Scientist: The target is a histidine kinase from Halobacteria, possibly a single domain of it: MDGTLPNKEVLRRVARKLGEISLVSLANSFPSNKPATVEVVFDETAYPEQISRVYVDIELQLNGNFYIHYVEEWGSERKECRWDRHENPHNARDHYHPFPAATTDDAEDRRYPGDFFDVLGEVIADIQARWGDTFEIAD

The starting nanobody, numbered sequentially like the target, is: QVQLVESGGGLVQAGDSLRLSCAASGRTSAVFYMGWFRQAPGKERERVASISLITGTTDYADSVKGRFTISRDNAKRTLYLQMNTLKPEDTAVYYCAAKRPLRPYYWGQGTQVTVSS

This is the structural model for those sequences.
């Protein structure tokens, strides 16, 4: 069994659970018959009009490697961060590419929980902290 | 638009309990975070308690831990603050607040809580 294959059963559960969030307009596994990733798209009316799209892409492999990518599309500019678990030449297996550019040069070593749903809990907490930022909108 | 209306404030004695309510209306499906804040005369507004509408995780200011409990009735779109063992130091205007992603807080009008010795 190739450990780099997608953990399709967990990815299906992730799509189902995240799709229950009222702010989420779409939470789908892709491809639907053999999930490799889950894409979570947030309701476009939740955030300011200057942002055209906000989404998270989630990959999880049978060997426990994961790649979680949060993206805000600000017109032609994107702001992003990533939570990663994989072997690499620059950082610990668990690492984070910080908001807003998610560059390799700025990556930070991390220690994520073993259970993937606990990892998602930490990711959600980080996203909520970002969402807590005030963006001034004319009254 | 999100509208918030607080109720349940009043004058009570130290040691008493009080329950605040906040009725939320409008585009509440986009709200991911709600909380209670308070402001005493001459002081800055401070967070008292908060709840994530995504995870249910709650958080409290140290000064109220063990005495106050935040909760929400999703069906009624109502946020509560149960305040037990009230102290004169809890005297303040209490505000309900709601947060949508990357937008300023929405605030209620506030409700006065006065705790006498």
């Amino acid at each position: 069994m190739d450990g780099t294959l997608p953990n399709k059963e967990v990815l299906r559960r992730v799509a189902r659970k995240l799709g229950e969030i009222s702010l989420v307009s779409l939470a789908n596994s892709f491809p639907s018959n053999k999930p490799a990733t889950v894409e979570v798209v947030f309701d476009e009316t939740a955030y300011p009009e200057q942002i055209s799209r906000v989404y998270v892409d989630i990959e999880l492999q049978l060997n426990g490697n994961f790649y979680i990518h949060y993206v805000e599309e600000w017109g032609s500019e994107r702001k992003e961060c990533r939570w990663d678990r994989h072997e690499n030449p620059h950082n610990a297996r668990d690492h984070y590419h910080p908001f807003p550019a998610a560059t390799t040069d700025d990556a930070e070593d991390r220690r994520y929980p073993g259970d993937f749903f606990d990892v998602l809990g930490e990711v959600i907490a980080d996203i909520q902290a970002r969402w807590g930022d005030t963006f001034e909108i004319a009254d | 638009q999100v509208q918030l209306v607080e109720s349940g404030g009043g004058l009570v004695q130290a040691g008493d309990s009080l329950r605040l309510s906040c009725a939320a209306s409008g585009r509440t499906s986009a709200v991911f975070y709600m909380g209670w804040f308070r402001q005493a005369p001459g002081k800055e507004r401070e967070r008292v308690a908060s709840i994530s509408l995504i995870t249910g995780t709650t958080d409290y200011a140290d000064s109220v831990k063990g005495r106050f409990t935040i909760s929400r009735d999703n069906a009624k779109r109502t946020l509560y603050l149960q305040m037990n063992t009230l102290k004169p130091e809890d005297t303040a205007v209490y505000y309900c607040a709601a947060k949508r992603p990357l937008r300023p807080y929405y605030w209620g009008q506030g409700t006065q809580v006065t705790v006498s010795s």

Colleague: All structures and binding outcomes here come from computation, not measurement.

Scientist: What does the first trial, L102I in the binder's CDR3, do?

Colleague: Predicted affinity is much lower than for the starting design, our reference. L102 rests against target P48, R130 and W131 and shares a backbone hydrogen bond with W131. With isoleucine, no reliable complex emerges. Branching nearer the backbone may spoil the fit.

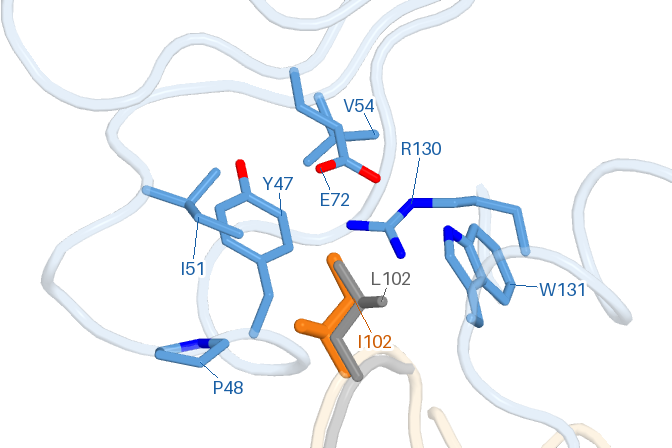
L102I, with the old side chain gray, the new one orange, and target residues including P48, R130 and W131 blue. In every panel, a dashed line is a polar contact in that particular model; some don't hold up in repeat predictions, and the text doesn't count them.

Scientist: And I54V, in CDR2?

Colleague: The modelled interaction gets far weaker. I54 lies against target I21, L23, Q128 and W131, a largely hydrophobic patch. Valine is a carbon shorter and may not fill it, though the variant's placement is too uncertain to tell.

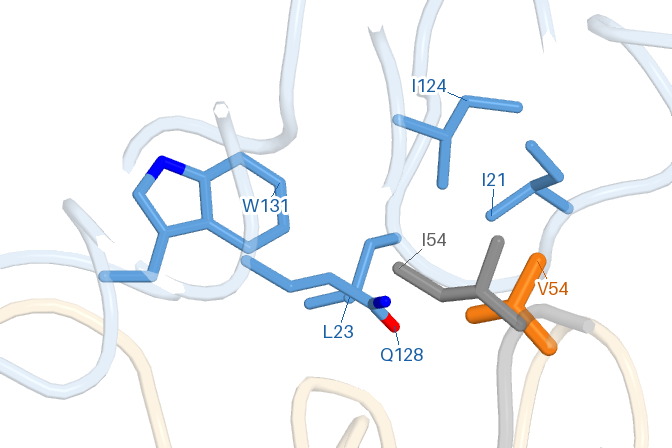
I54V overlaid on the reference pose, near target I21, L23, Q128 and W131.

Scientist: How does R103V fare in CDR3?

Colleague: Predicted affinity is far lower. R103 hydrogen-bonds to the backbone of target A46 and Y47 and touches P48. Valine has neither the reach nor the polar groups, which may explain why no credible arrangement is found.

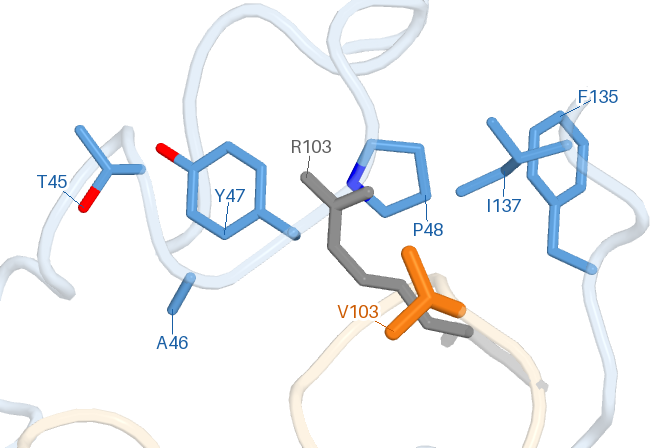
R103V superimposed on the reference pose, beside target A46, Y47 and P48.

Scientist: What about L102K?

Colleague: It makes the modelled interaction much weaker, with no dependable binding position. Lysine brings a charge and a flexible chain where leucine meets target P48 and W131. Since isoleucine also fares poorly, leucine's shape probably matters as well as its hydrophobicity.

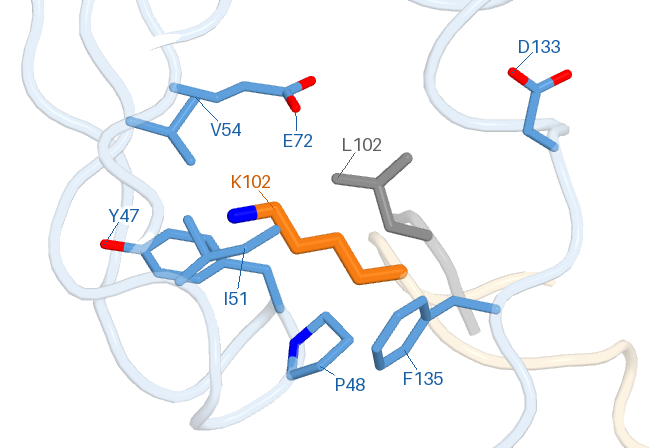
L102K placed on the reference pose, near target Y47, P48, I51 and E72.

Scientist: Next door in CDR3, what happens with P104F?

Colleague: Predicted affinity is sharply lower. P104 sits against target T134, while the variant has no trustworthy placement. Proline may hold the loop in shape, or phenylalanine may be too bulky.

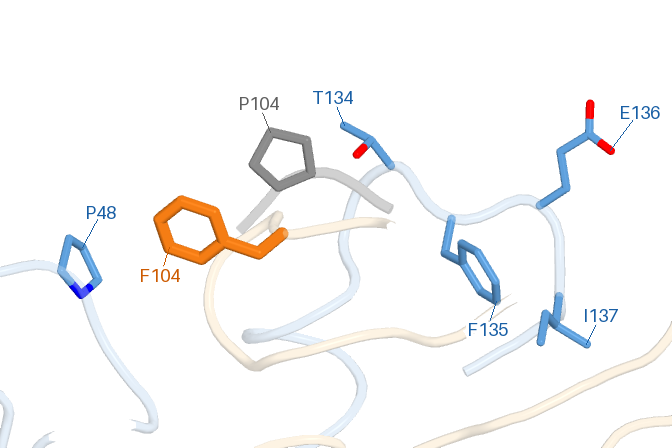
P104F with target P48, T134 and F135.

Scientist: Back in CDR2, what does I54P give?

Colleague: A far weaker modelled interaction, and no convincing complex. Like valine, proline offers less side chain to target I21, L23 and W131, and it also constrains the backbone. Both trials suggest this patch needs isoleucine's reach.

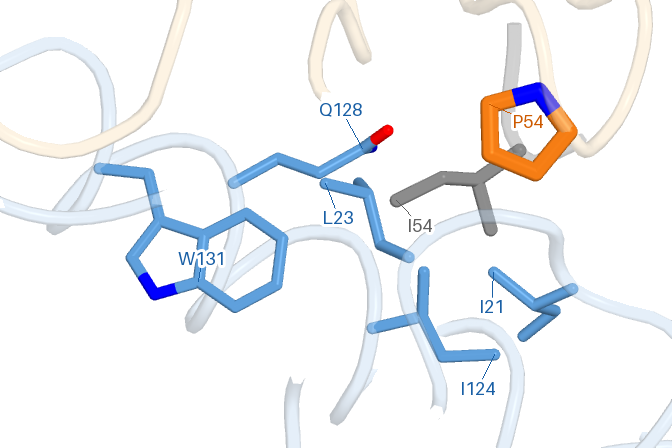
I54P overlaid on the reference pose, near target I21, L23 and W131.

Scientist: How about K99F in CDR3?

Colleague: Predicted affinity ends up much lower, and the binder's position is unresolved. K99 hydrogen-bonds to the backbone of target W131 and D133 and touches G132, where a helix ends. Exposed carbonyls there plausibly suit lysine's positive tip, which an aromatic ring cannot replace.

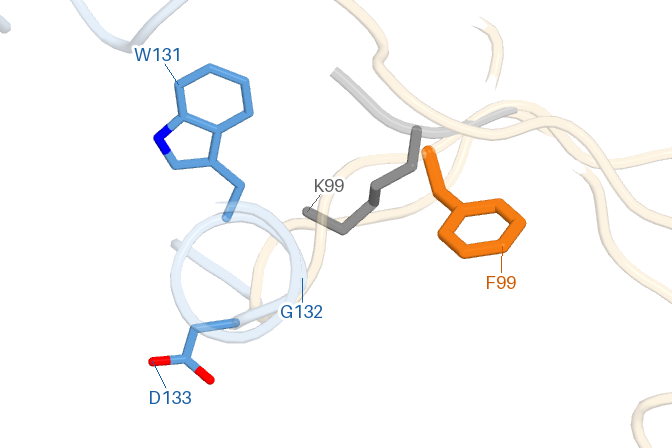
K99F superimposed on the reference pose, beside target W131, G132 and D133.

Scientist: And P101I, in the same loop?

Colleague: The modelled interaction gets weaker. P101 nestles against target L23, A46 and W131. Isoleucine keeps A46 and W131, touches Y47 and adds a backbone hydrogen bond with A46, but loses L23. Binder R103 also loses its bond to Y47's backbone. The gains apparently do not cover the losses.

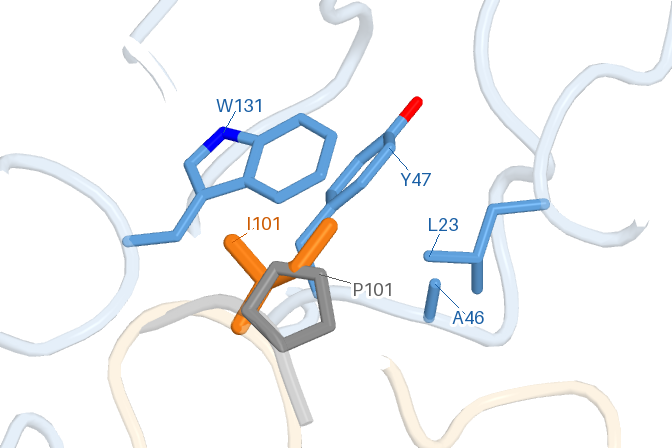
P101I among target L23, A46, Y47 and W131.

Scientist: What comes of L102G?

Colleague: Much lower predicted affinity, without a reliable complex. Glycine removes the side chain that meets target P48, R130 and W131, and probably loosens the loop. Together with isoleucine and lysine, it points to a site closely matched to leucine.

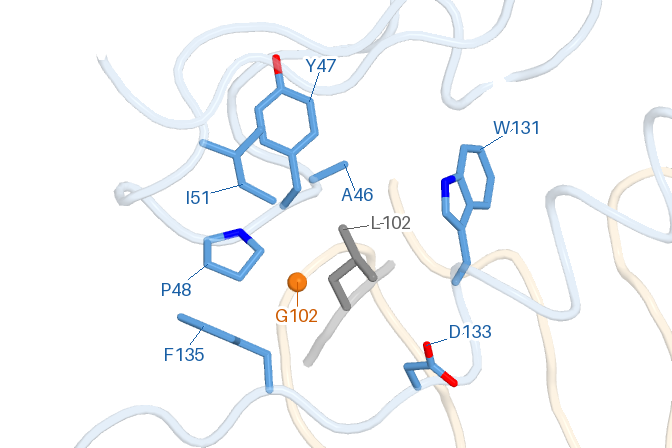
L102G placed on the reference pose, near target P48, I51 and W131.

Scientist: Where does R103Q leave us?

Colleague: With a weaker modelled interaction. Glutamine keeps the hydrogen bond to target A46's backbone and the P48 contact, but touches Y47 without bonding to it. The binder shifts, and its K99 loses the bond to target D133's backbone. Glutamine seems to do part of arginine's job, which would explain why it costs less than valine.

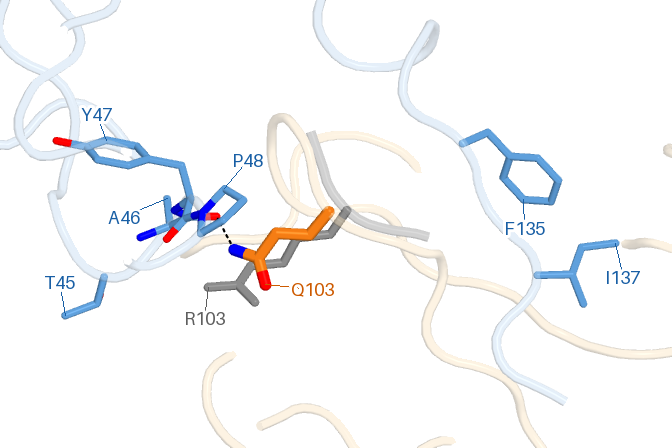
R103Q beside target A46, Y47 and P48.

Scientist: Moving to CDR1, what does F32Y do?

Colleague: Predicted affinity is far lower. F32 presses against target Q128 and W131. Tyrosine adds only a hydroxyl, yet its complex cannot be placed with confidence. That group may lack room or a hydrogen-bond partner.

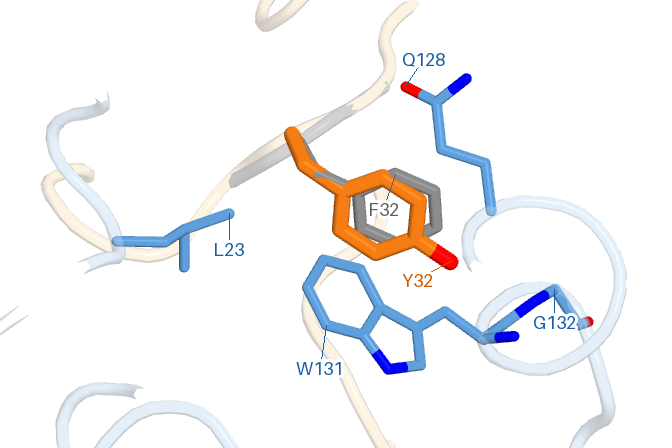
F32Y overlaid on the reference pose, near target L23, Q128 and W131.

Scientist: And A30L, also in CDR1?

Colleague: The modelled interaction gets stronger, so this becomes the reference. Alanine touches only target A46, whereas leucine also reaches L23, D43 and T45, probably filling unused space. Binder L102 additionally gains contact with target D133 and a backbone hydrogen bond with F135.

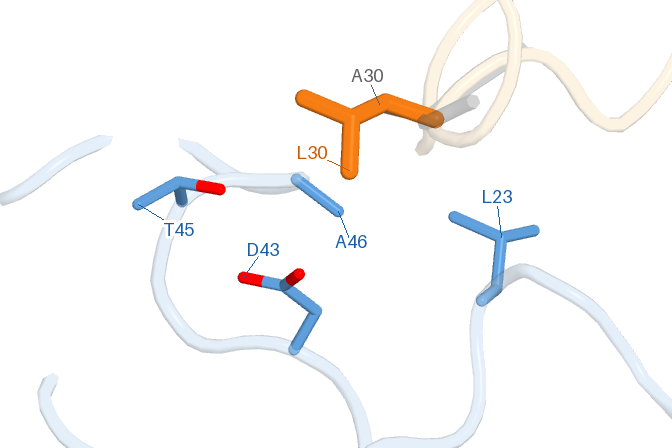
A30L with target L23, D43, T45 and A46.

Scientist: With that carried forward, what does R100M in CDR3 do?

Colleague: Predicted affinity is higher, and the reference now carries A30L+R100M. R100 hydrogen-bonds to the backbone of target T45 and A46 and leans on A46, while methionine only grazes A46 and W131. Its own contacts do not explain the gain. However, binder R103 picks up a bond to T45's backbone and contact with A46, so removing one arginine may let the other settle in better.

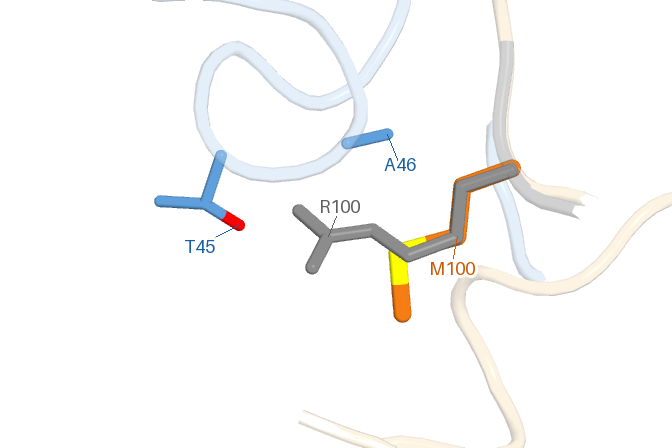
R100M next to target T45 and A46.

Scientist: What about T55I in CDR2?

Colleague: Predicted affinity is essentially unchanged, so the reference keeps threonine. Either side chain rests on target I124, and the extra hydrophobicity finds no new partner.

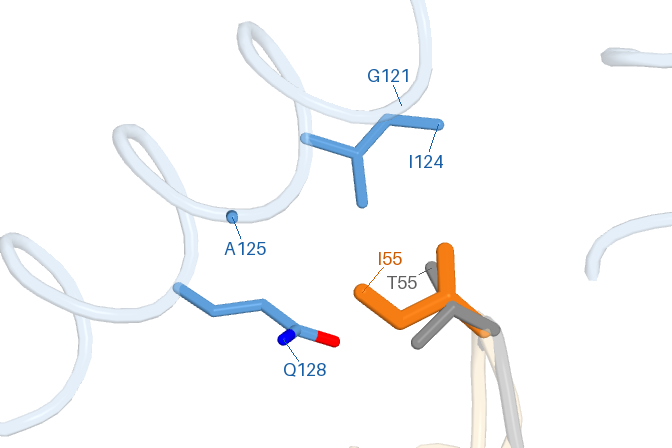
T55I near target G121, I124, A125 and Q128.

Scientist: And S52Y, in that same loop?

Colleague: It yields a stronger modelled interaction and joins the reference. Serine hydrogen-bonds to target Q128, whereas tyrosine lies against it. Q128 now bonds with binder T55 and the backbone of binder I54, and binder K99 gains a bond to target T134. The benefit may come from both the ring's packing and these new bonds.

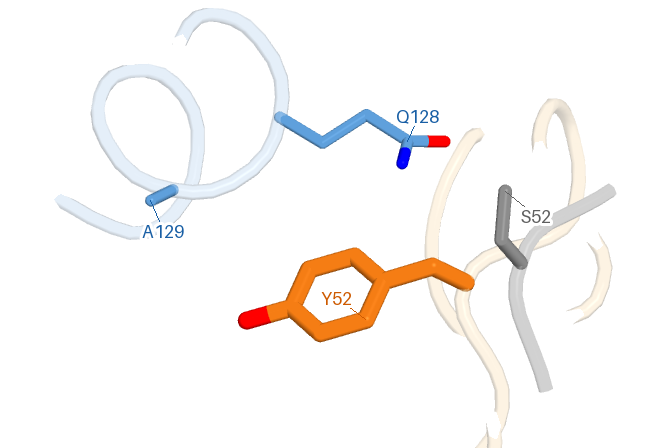
S52Y beside target Q128 and A129.

Scientist: Which design is best overall?

Colleague: A30L+R100M+S52Y, with much higher predicted affinity than the start and a confidently modelled interface: QVQLVESGGGLVQAGDSLRLSCAASGRTSLVFYMGWFRQAPGKERERVASIYLITGTTDYADSVKGRFTISRDNAKRTLYLQMNTLKPEDTAVYYCAAKMPLRPYYWGQGTQVTVSS

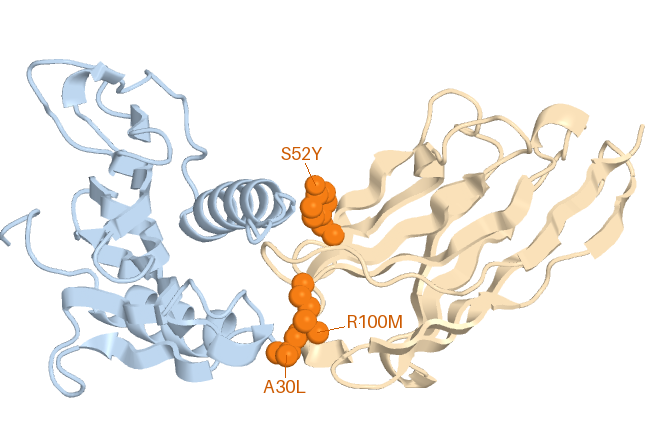
The final complex, with the target pale blue, the binder pale orange and the changed side chains as orange spheres.

Scientist: So what does this target want from a binder?

Colleague: The predictions favor closely fitted nonpolar side chains around target W131 and its neighbors: binder F32, I54, P101 and L102, with P104 against target T134. They also favor long, positively charged hydrogen-bond donors at binder 99 and 103, lysine for the target backbone at W131 and D133, and arginine for T45 through Y47.

The modelled gains come from around that core: leucine at binder 30 to reach target L23 and D43, tyrosine at 52 against target Q128, and methionine over arginine at 100. Binder 55 accepts threonine or isoleucine where tested. The predictions argue against shortening 54 or 103, changing leucine's shape or adding charge at 102, putting a ring at 99, adding a hydroxyl at 32, or giving up either CDR3 proline, at least for the replacements tried.